Lessons from editing a minibinder against a DUF2283 protein

The target was a DUF2283 domain-containing protein from Alphaproteobacteria.

Target sequence: MNDISTFIVRYDRTNDVLYIATKSAPAARGVQDAWGILWRYAGDGDLIGATIMDFDELWGDRTAELAAKLASSFDIPEPQTEITLDHILDR

Starting binder, 94 residues: DKYYKNITVESLRKLKKFVIKEGFEALEVLEESDDEEKEKKIALVDEKIEHLLYLINQLRRLLKKGNVSEEEINKTMFIIDIFLAQAVKIAKNQ

Computed backbone of the complex, before any changes:
């Protein structure tokens, strides 16, 4: 199980975009899901990141739900993920 | 004096979906190519896609708030067009 504290996590507060990356590598493929999360993959198929536009707008009062999605995809602890998201929102 | 018509929240959402679809399709083509510089080109195109999505989303948010002038819309759309052309040029090896 991975630890979200080792990820590159950046929040652009002005434009409300949350960037999550497991490593600094370019994506060769991206898939935007039904919830608007852009999942980014390396050329070998590894999931290397996610881009969440409108993070506070769409997820600000739903951080538990977003944490569940991120925890499942990145194989990280859900409670730790929710704490991280709440901290990013300055809560 | 380039003028852009019908720039709305909805048209920008459509443009965002188009950039995601076409941009990552171009990256897949680069990844499968025999181009000696493909790793460099993939990184450049990926960076341009991220910048495009950022600009599109920024403009969409400003339009939703009603806090953007026609001049600012046209200026941002011009930059978006430039980045699109640059990404296509890199992906097509031109």
């Amino acid at each position: 199980m991975n630890d979200i504290s080792t990820f590159i996590v950046r929040y652009d507060r002005t434009n409300d975009v949350l960037y999550i990356a497991t490593k600094s590598a370019p994506a060769a493929r991206g898939v935007q899901d039904a919830w608007g999360i852009l999942w980014r993959y390396a050329g070998d198929g590894d999931l290397i990141g996610a881009t969440i536009m409108d993070f506070d707008e769409l997820w600000g009062d739903r951080t538990a739900e977003l944490a569940a999605k991120l925890a499942s995809s990145f194989d990280i602890p859900e409670p730790q993920t929710e704490i991280t998201l709440d901290h990013i929102l300055d809560r | 004096d380039k003028y852009y018509k019908n720039i709305t929240v909805e048209s920008l959402r459509k443009l965002k979906k188009f950039v995601i679809k076409e941009g990552f399709e171009a990256l897949e083509v680069l990844e499968e190519s025999d181009d000696e510089e493909k790793e460099k080109k993939i990184a450049l195109v990926d960076e341009k896609i991220e910048h495009l999505l950022y600009l599109i989303n920024q403009l969409r948010r400003l339009l939703k708030k009603g806090n953007v002038s026609e001049e600012e819309i046209n200026k941002t759309m011009f930059i978006i067009d430039i980045f699109l052309a640059q990404a296509v040029k890199i992906a097509k090896n031109q």

All structures and changes in binding described here came from a computer model judging predicted interfaces, and none was measured.

The first step was Y54Q, in helix 2 of the binder, where the tyrosine lay against the target's N15 and hydrogen-bonded to it. Where this edit was made, predicted affinity fell, so the starting design remained the template, the best design so far and the basis for the next edit. The variant could not be placed on the target with confidence. Glutamine can form hydrogen bonds too, so the loss may have reflected the tyrosine's reach or its flat ring.

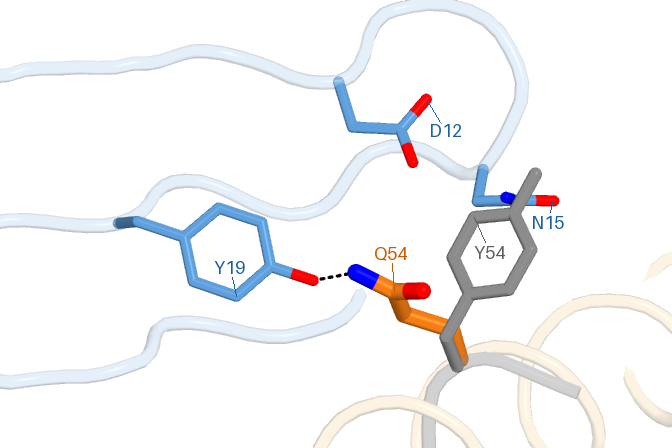
Y54Q near target residues D12, N15 and Y19, with the old side chain in gray, the new one in orange and the target's residues in blue. In every panel, a dashed line is a polar contact in that particular model; only those that persist from model to model count as bonds in the text.

Step 2 was E50M, also in helix 2, replacing a glutamate that formed a salt bridge with the target's R40. The variant's affinity was estimated to be higher than the template's, and it became the new template. The methionine lay against the target's L38, R40 and T51. Covering the leucine and the hydrocarbon stretch of the arginine was probably worth more than the lost charge pair, especially as the binder's D46 also offered R40 a salt bridge.

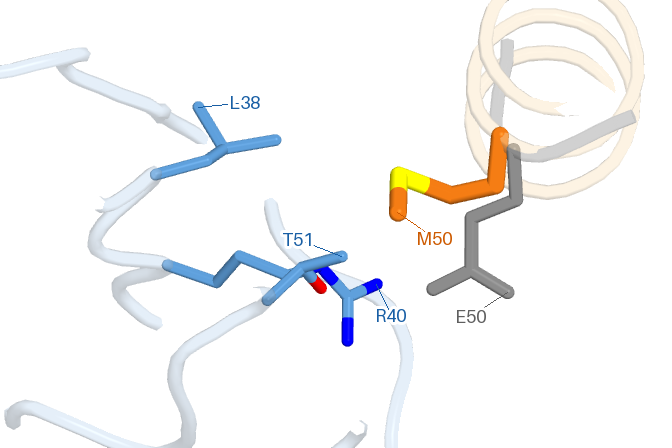
E50M with target residues L38, R40 and T51.

Step 3 was L27M, in helix 1, where the leucine rested on the target's A28. With this edit, the complex was predicted to form far less readily, and the template was kept. No reliable binding arrangement emerged. Methionine is just as much a nonpolar residue, but it is longer and unbranched, which suggested that shape mattered against the small alanine.

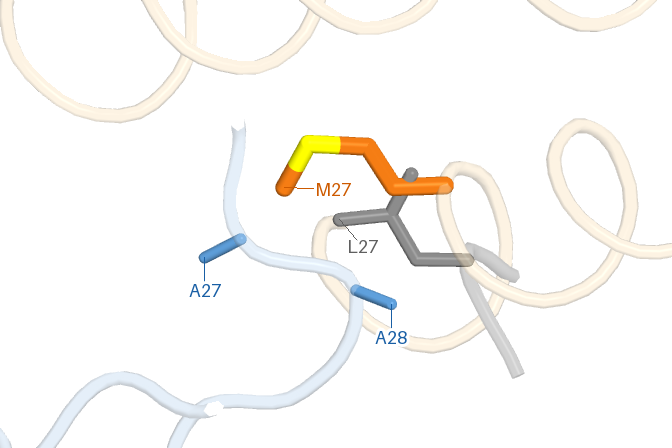
L27M beside target residues A27 and A28.

Step 4 combined F24P and Y54H. The phenylalanine, in helix 1, covered the target's R29, G30 and L38, while the tyrosine touched the target's N15 and in this template hydrogen-bonded to both D12 and N15. On evaluation, this binder was predicted to bind far more weakly than the template and was dropped. Its position on the target was uncertain. Proline removes the aromatic ring and tends to disrupt a helix, and histidine is shorter than tyrosine, so either edit could have been responsible.

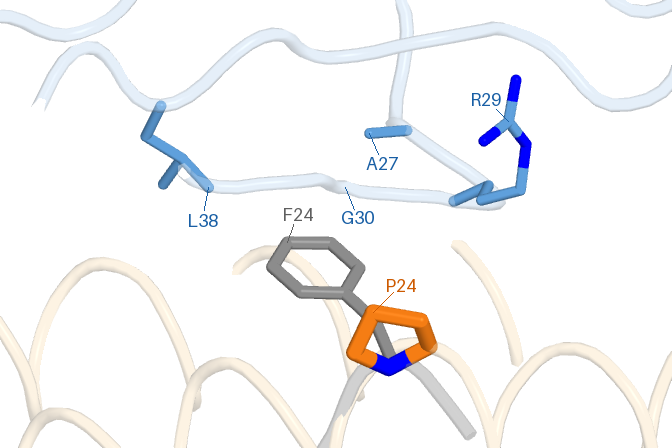
F24P overlaid on the template's pose, with target residues A27, R29, G30 and L38.

Step 5 was L27F, again changing the leucine that met the target's A28. Where phenylalanine took its place, modelled affinity dropped sharply, and the template stayed. The model found no convincing way to dock the variant. A rigid ring may have been too bulky here, consistent with a site that suited leucine's particular shape.

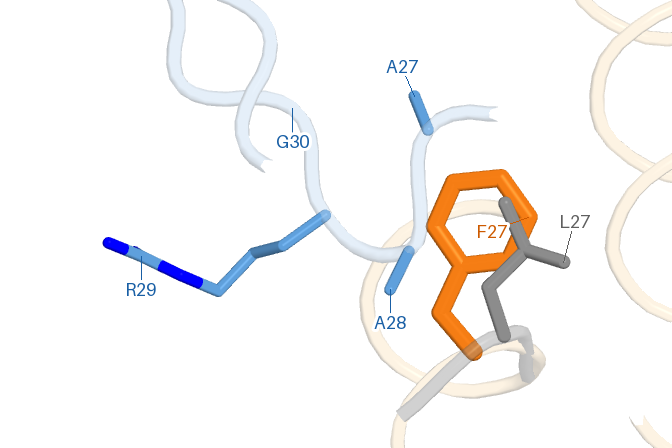
L27F with target residues A27, A28, R29 and G30.

Step 6 paired L27F with R60Q. Besides the leucine on the target's A28, this replaced a helix 2 arginine that formed a salt bridge with the target's D54. The variant's affinity was estimated to be far below the template's, and neither edit was kept. There was no dependable structure of the complex to inspect. Since L27F had been very costly alone, this step said little about R60Q.

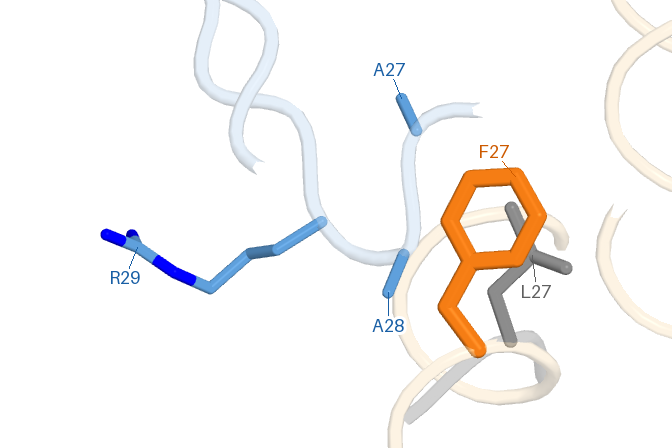
L27F overlaid on the template's pose, near target residues A27, A28 and R29.

Step 7 was R60L alone, exchanging the arginine paired with the target's D54 for a nonpolar side chain. After this edit, the complex was expected to form much less readily, and the template was unchanged. The binder's placement was again unresolved. Leucine cannot pair with a carboxylate, so the likely cost was the loss of the salt bridge.

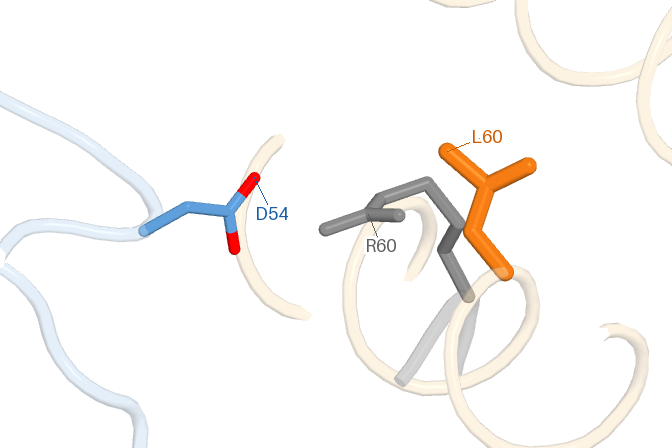
R60L next to the target's D54.

Step 8 was L53F, at a helix 2 leucine that touched the target's M53. Once evaluated, this binder was predicted to bind much more weakly than the template and was set aside. The model gave no trustworthy pose. Aromatic rings often sit well against methionine, but here the larger side chain may have crowded the interface or the binder's own helices.

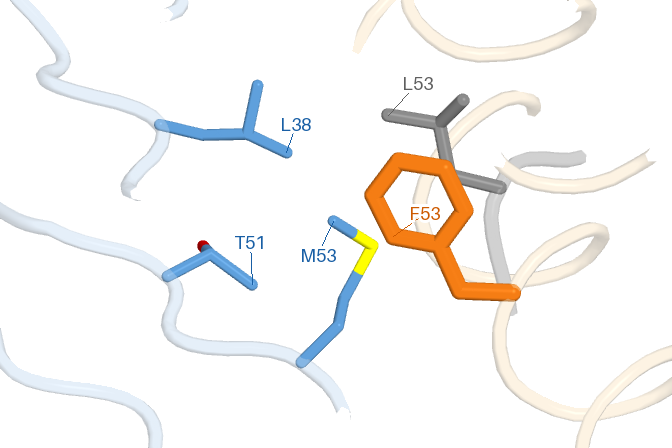
L53F with target residues L38, T51 and M53.

Step 9 was K16R, in helix 1, where the lysine lay against the target's M53. Where arginine was substituted, predicted affinity climbed steeply, and the variant became the template, now carrying E50M and K16R. The arginine kept the M53 contact and added a salt bridge to the target's D54, probably because its longer side chain and broad charged tip could serve both at once.

Other contacts shifted too. The binder's K64 gained a salt bridge to the target's D54, its N57 reached the target's V17, and its I42 moved from the target's P26 to A28. The binder's M50 lost touch with the target's L38, and its Y54 no longer lay against the target's N15. Some of the gain may therefore have come from a resettling of the whole interface.

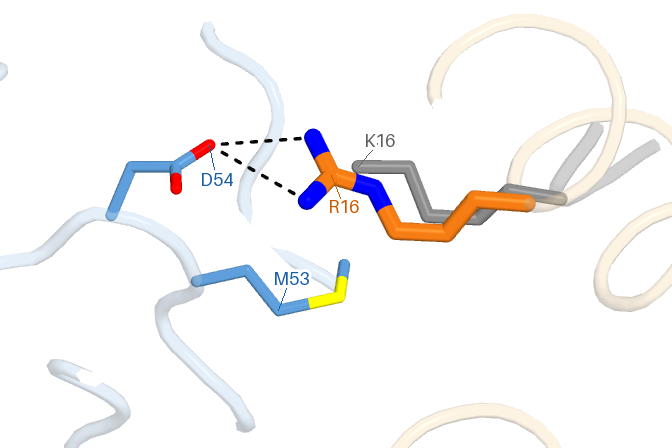
K16R with target residues M53 and D54.

Step 10 combined Q58N and R61L in helix 2. The glutamine rested against the target's N15, and in this template the arginine only grazed the target's T14, N15 and D16. The variant's affinity was estimated to be much lower than the template's, and both edits were discarded.

Both new side chains touched N15, and the asparagine hydrogen-bonded to it. Elsewhere, the binder's Y54 settled back against N15 and its R60 gained a salt bridge to the target's E57, while its K64 lost the bridge to the target's D54 and its E28 lost contact with the target's R29. These mixed changes did not clearly explain so large a drop. Leucine may have suited this polar loop poorly, but the edits were not tested separately.

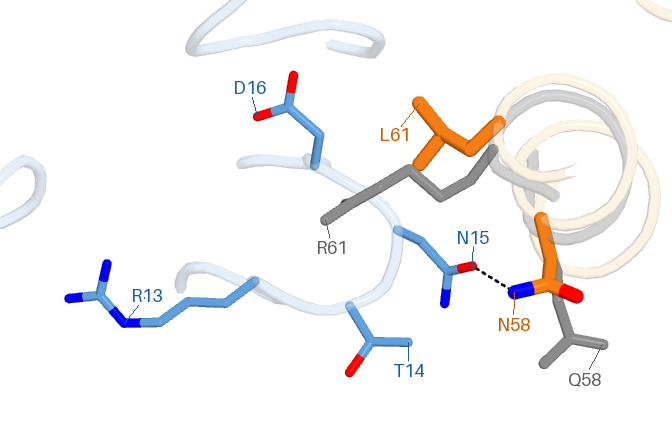
Q58N and R61L near target residues R13, T14, N15 and D16.

Step 11 was N57Q, lengthening a helix 2 side chain that touched the target's V17 and M53. With this edit, the complex was predicted to form about as readily as before, so the template kept its asparagine. The glutamine touched the target's N15 and V17 and hydrogen-bonded to the N15 backbone and to D54. It left the target's M53, which the binder's L53 now contacted. The new hydrogen bonds may have done little more than replace bonds to water.

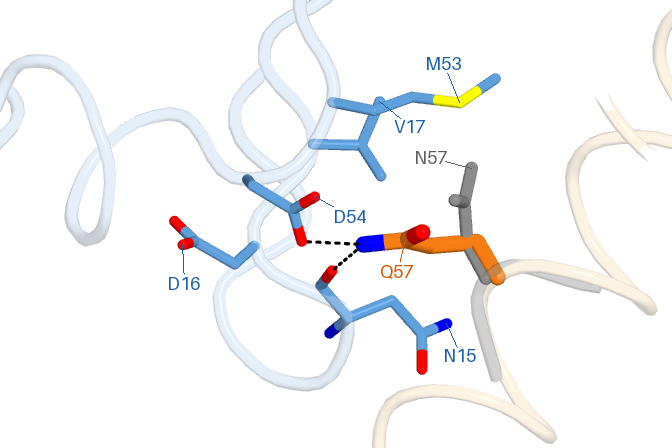
N57Q among target residues N15, D16, V17, M53 and D54.

Step 12 was F24W, enlarging the ring that covered the target's R29, G30 and L38. In the evaluation, this binder was predicted to bind far more weakly than the template and was not carried forward. It could not be positioned reliably. Glycine has no side chain and lets a ring lie close to the backbone, but tryptophan's double ring was perhaps too wide for the space.

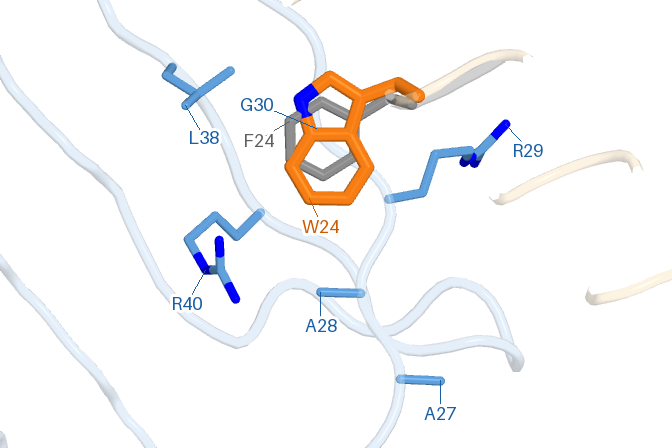
F24W with target residues A27, A28, R29, G30, L38 and R40.

Step 13 combined L27K, at the leucine facing the target's A28, with Q86I, at a helix 3 glutamine that had no lasting contact with the target. Where both edits were made, computed affinity plunged, and the template was retained. The arrangement of the complex was left in doubt. Putting a charge at a sensitive nonpolar contact made L27K the likelier cause, although an effect of Q86I on the binder's fold could not be excluded.

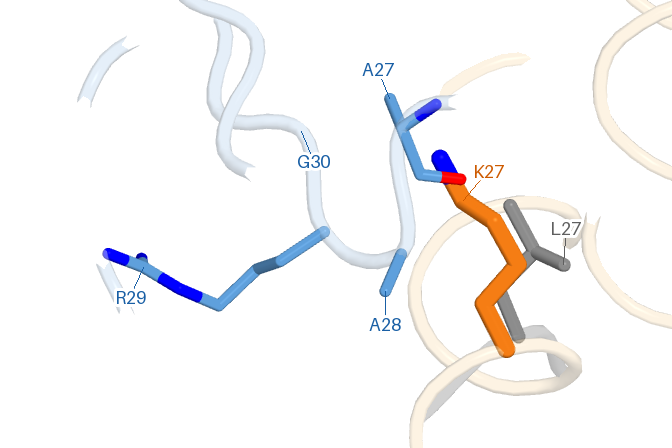
L27K overlaid on the template's pose, with target residues A27, A28, R29 and G30.

Step 14 was F24L, putting a smaller, branched side chain in place of the ring on the target's R29, G30 and L38. The variant's affinity was estimated to be far lower than the template's, and it was dropped. No credible pose was found. Taken with F24W, this suggested that the site needed a flat ring of about phenylalanine's size.

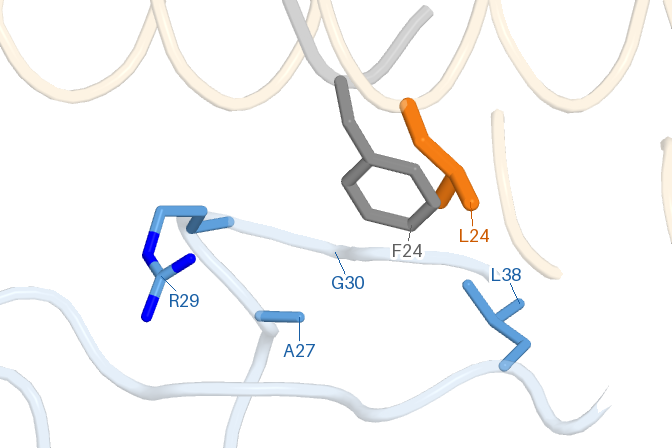
F24L overlaid on the template's pose, with target residues A27, R29, G30 and L38.

Step 15 paired F24Y with R61Q, changing the ring on the target's R29, G30 and L38 and the arginine that brushed the target's T14, N15 and D16. With these edits, the complex was predicted to form more readily, and the variant became the template. The tyrosine kept the phenylalanine's contacts, and the glutamine lay against N15. Tyrosine preserves the single flat ring, and a neutral amide plausibly suited the polar loop, but neither edit could be credited alone. The result also suggested that losing the charge at position 61 was not enough to explain step 10.

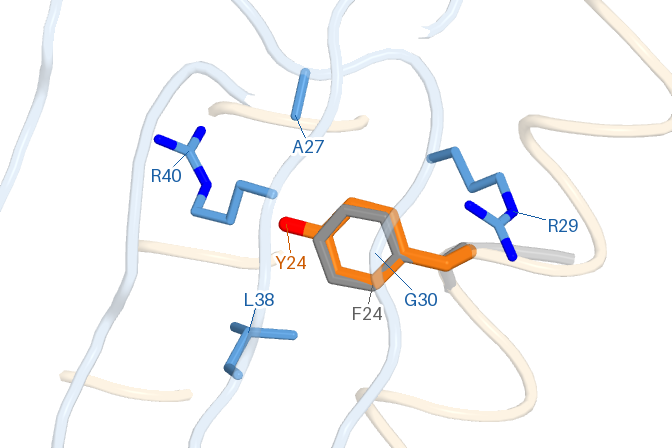
F24Y with target residues A27, R29, G30, L38 and R40.

Step 16 was I7V, at a loop position of the binder that made no persistent contact with the target. When evaluated, this binder was predicted to bind about as strongly as the template, which kept its isoleucine. The valine also stayed clear of the target, so removing a methyl group there presumably left the interface undisturbed.

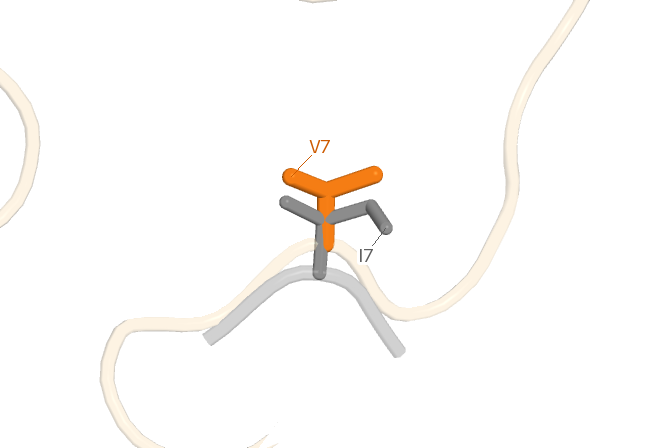
I7V, with no target residue close enough to be drawn.

The best design overall was the template from step 15, carrying K16R, F24Y, E50M and R61Q. It was predicted to bind far more strongly than the starting design, and its interface was modelled with confidence.

Final binder: DKYYKNITVESLRKLRKFVIKEGYEALEVLEESDDEEKEKKIALVDEKIMHLLYLINQLRQLLKKGNVSEEEINKTMFIIDIFLAQAVKIAKNQ

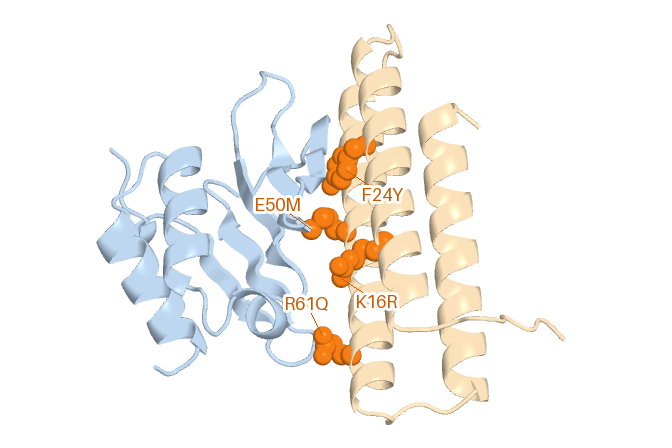
The whole final complex, with the target in pale blue, the binder in pale orange and the side chains that differ from the start as orange spheres.

Against this target, the predictions favored closely fitted side chains on helix 1: a single aromatic ring at binder position 24, over the target's R29, G30 and L38, and leucine at 27, against the target's A28. On helix 2 they favored methionine over glutamate at 50, where it finally lay against the target's Y19 and R40, and keeping leucine at 53 and tyrosine at 54. The binder's I20, I42, A43 and D46 also contributed contacts, with D46 binding the target's R40 and A27 backbone in the model, but these positions were never varied.

The predictions also favored positive charge around the target's D54, supplied by the binder's R16, R60 and K64, the last of which also paired with the target's E57. Neutral amides at binder positions 57, 58 and 61 suited the target's surface around N15 and V17, though extra hydrogen bonds were no guarantee of a gain. The changes to avoid were tryptophan, leucine or proline at 24, longer or bulkier side chains at 27, phenylalanine at 53, and a nonpolar replacement for the arginine at 60.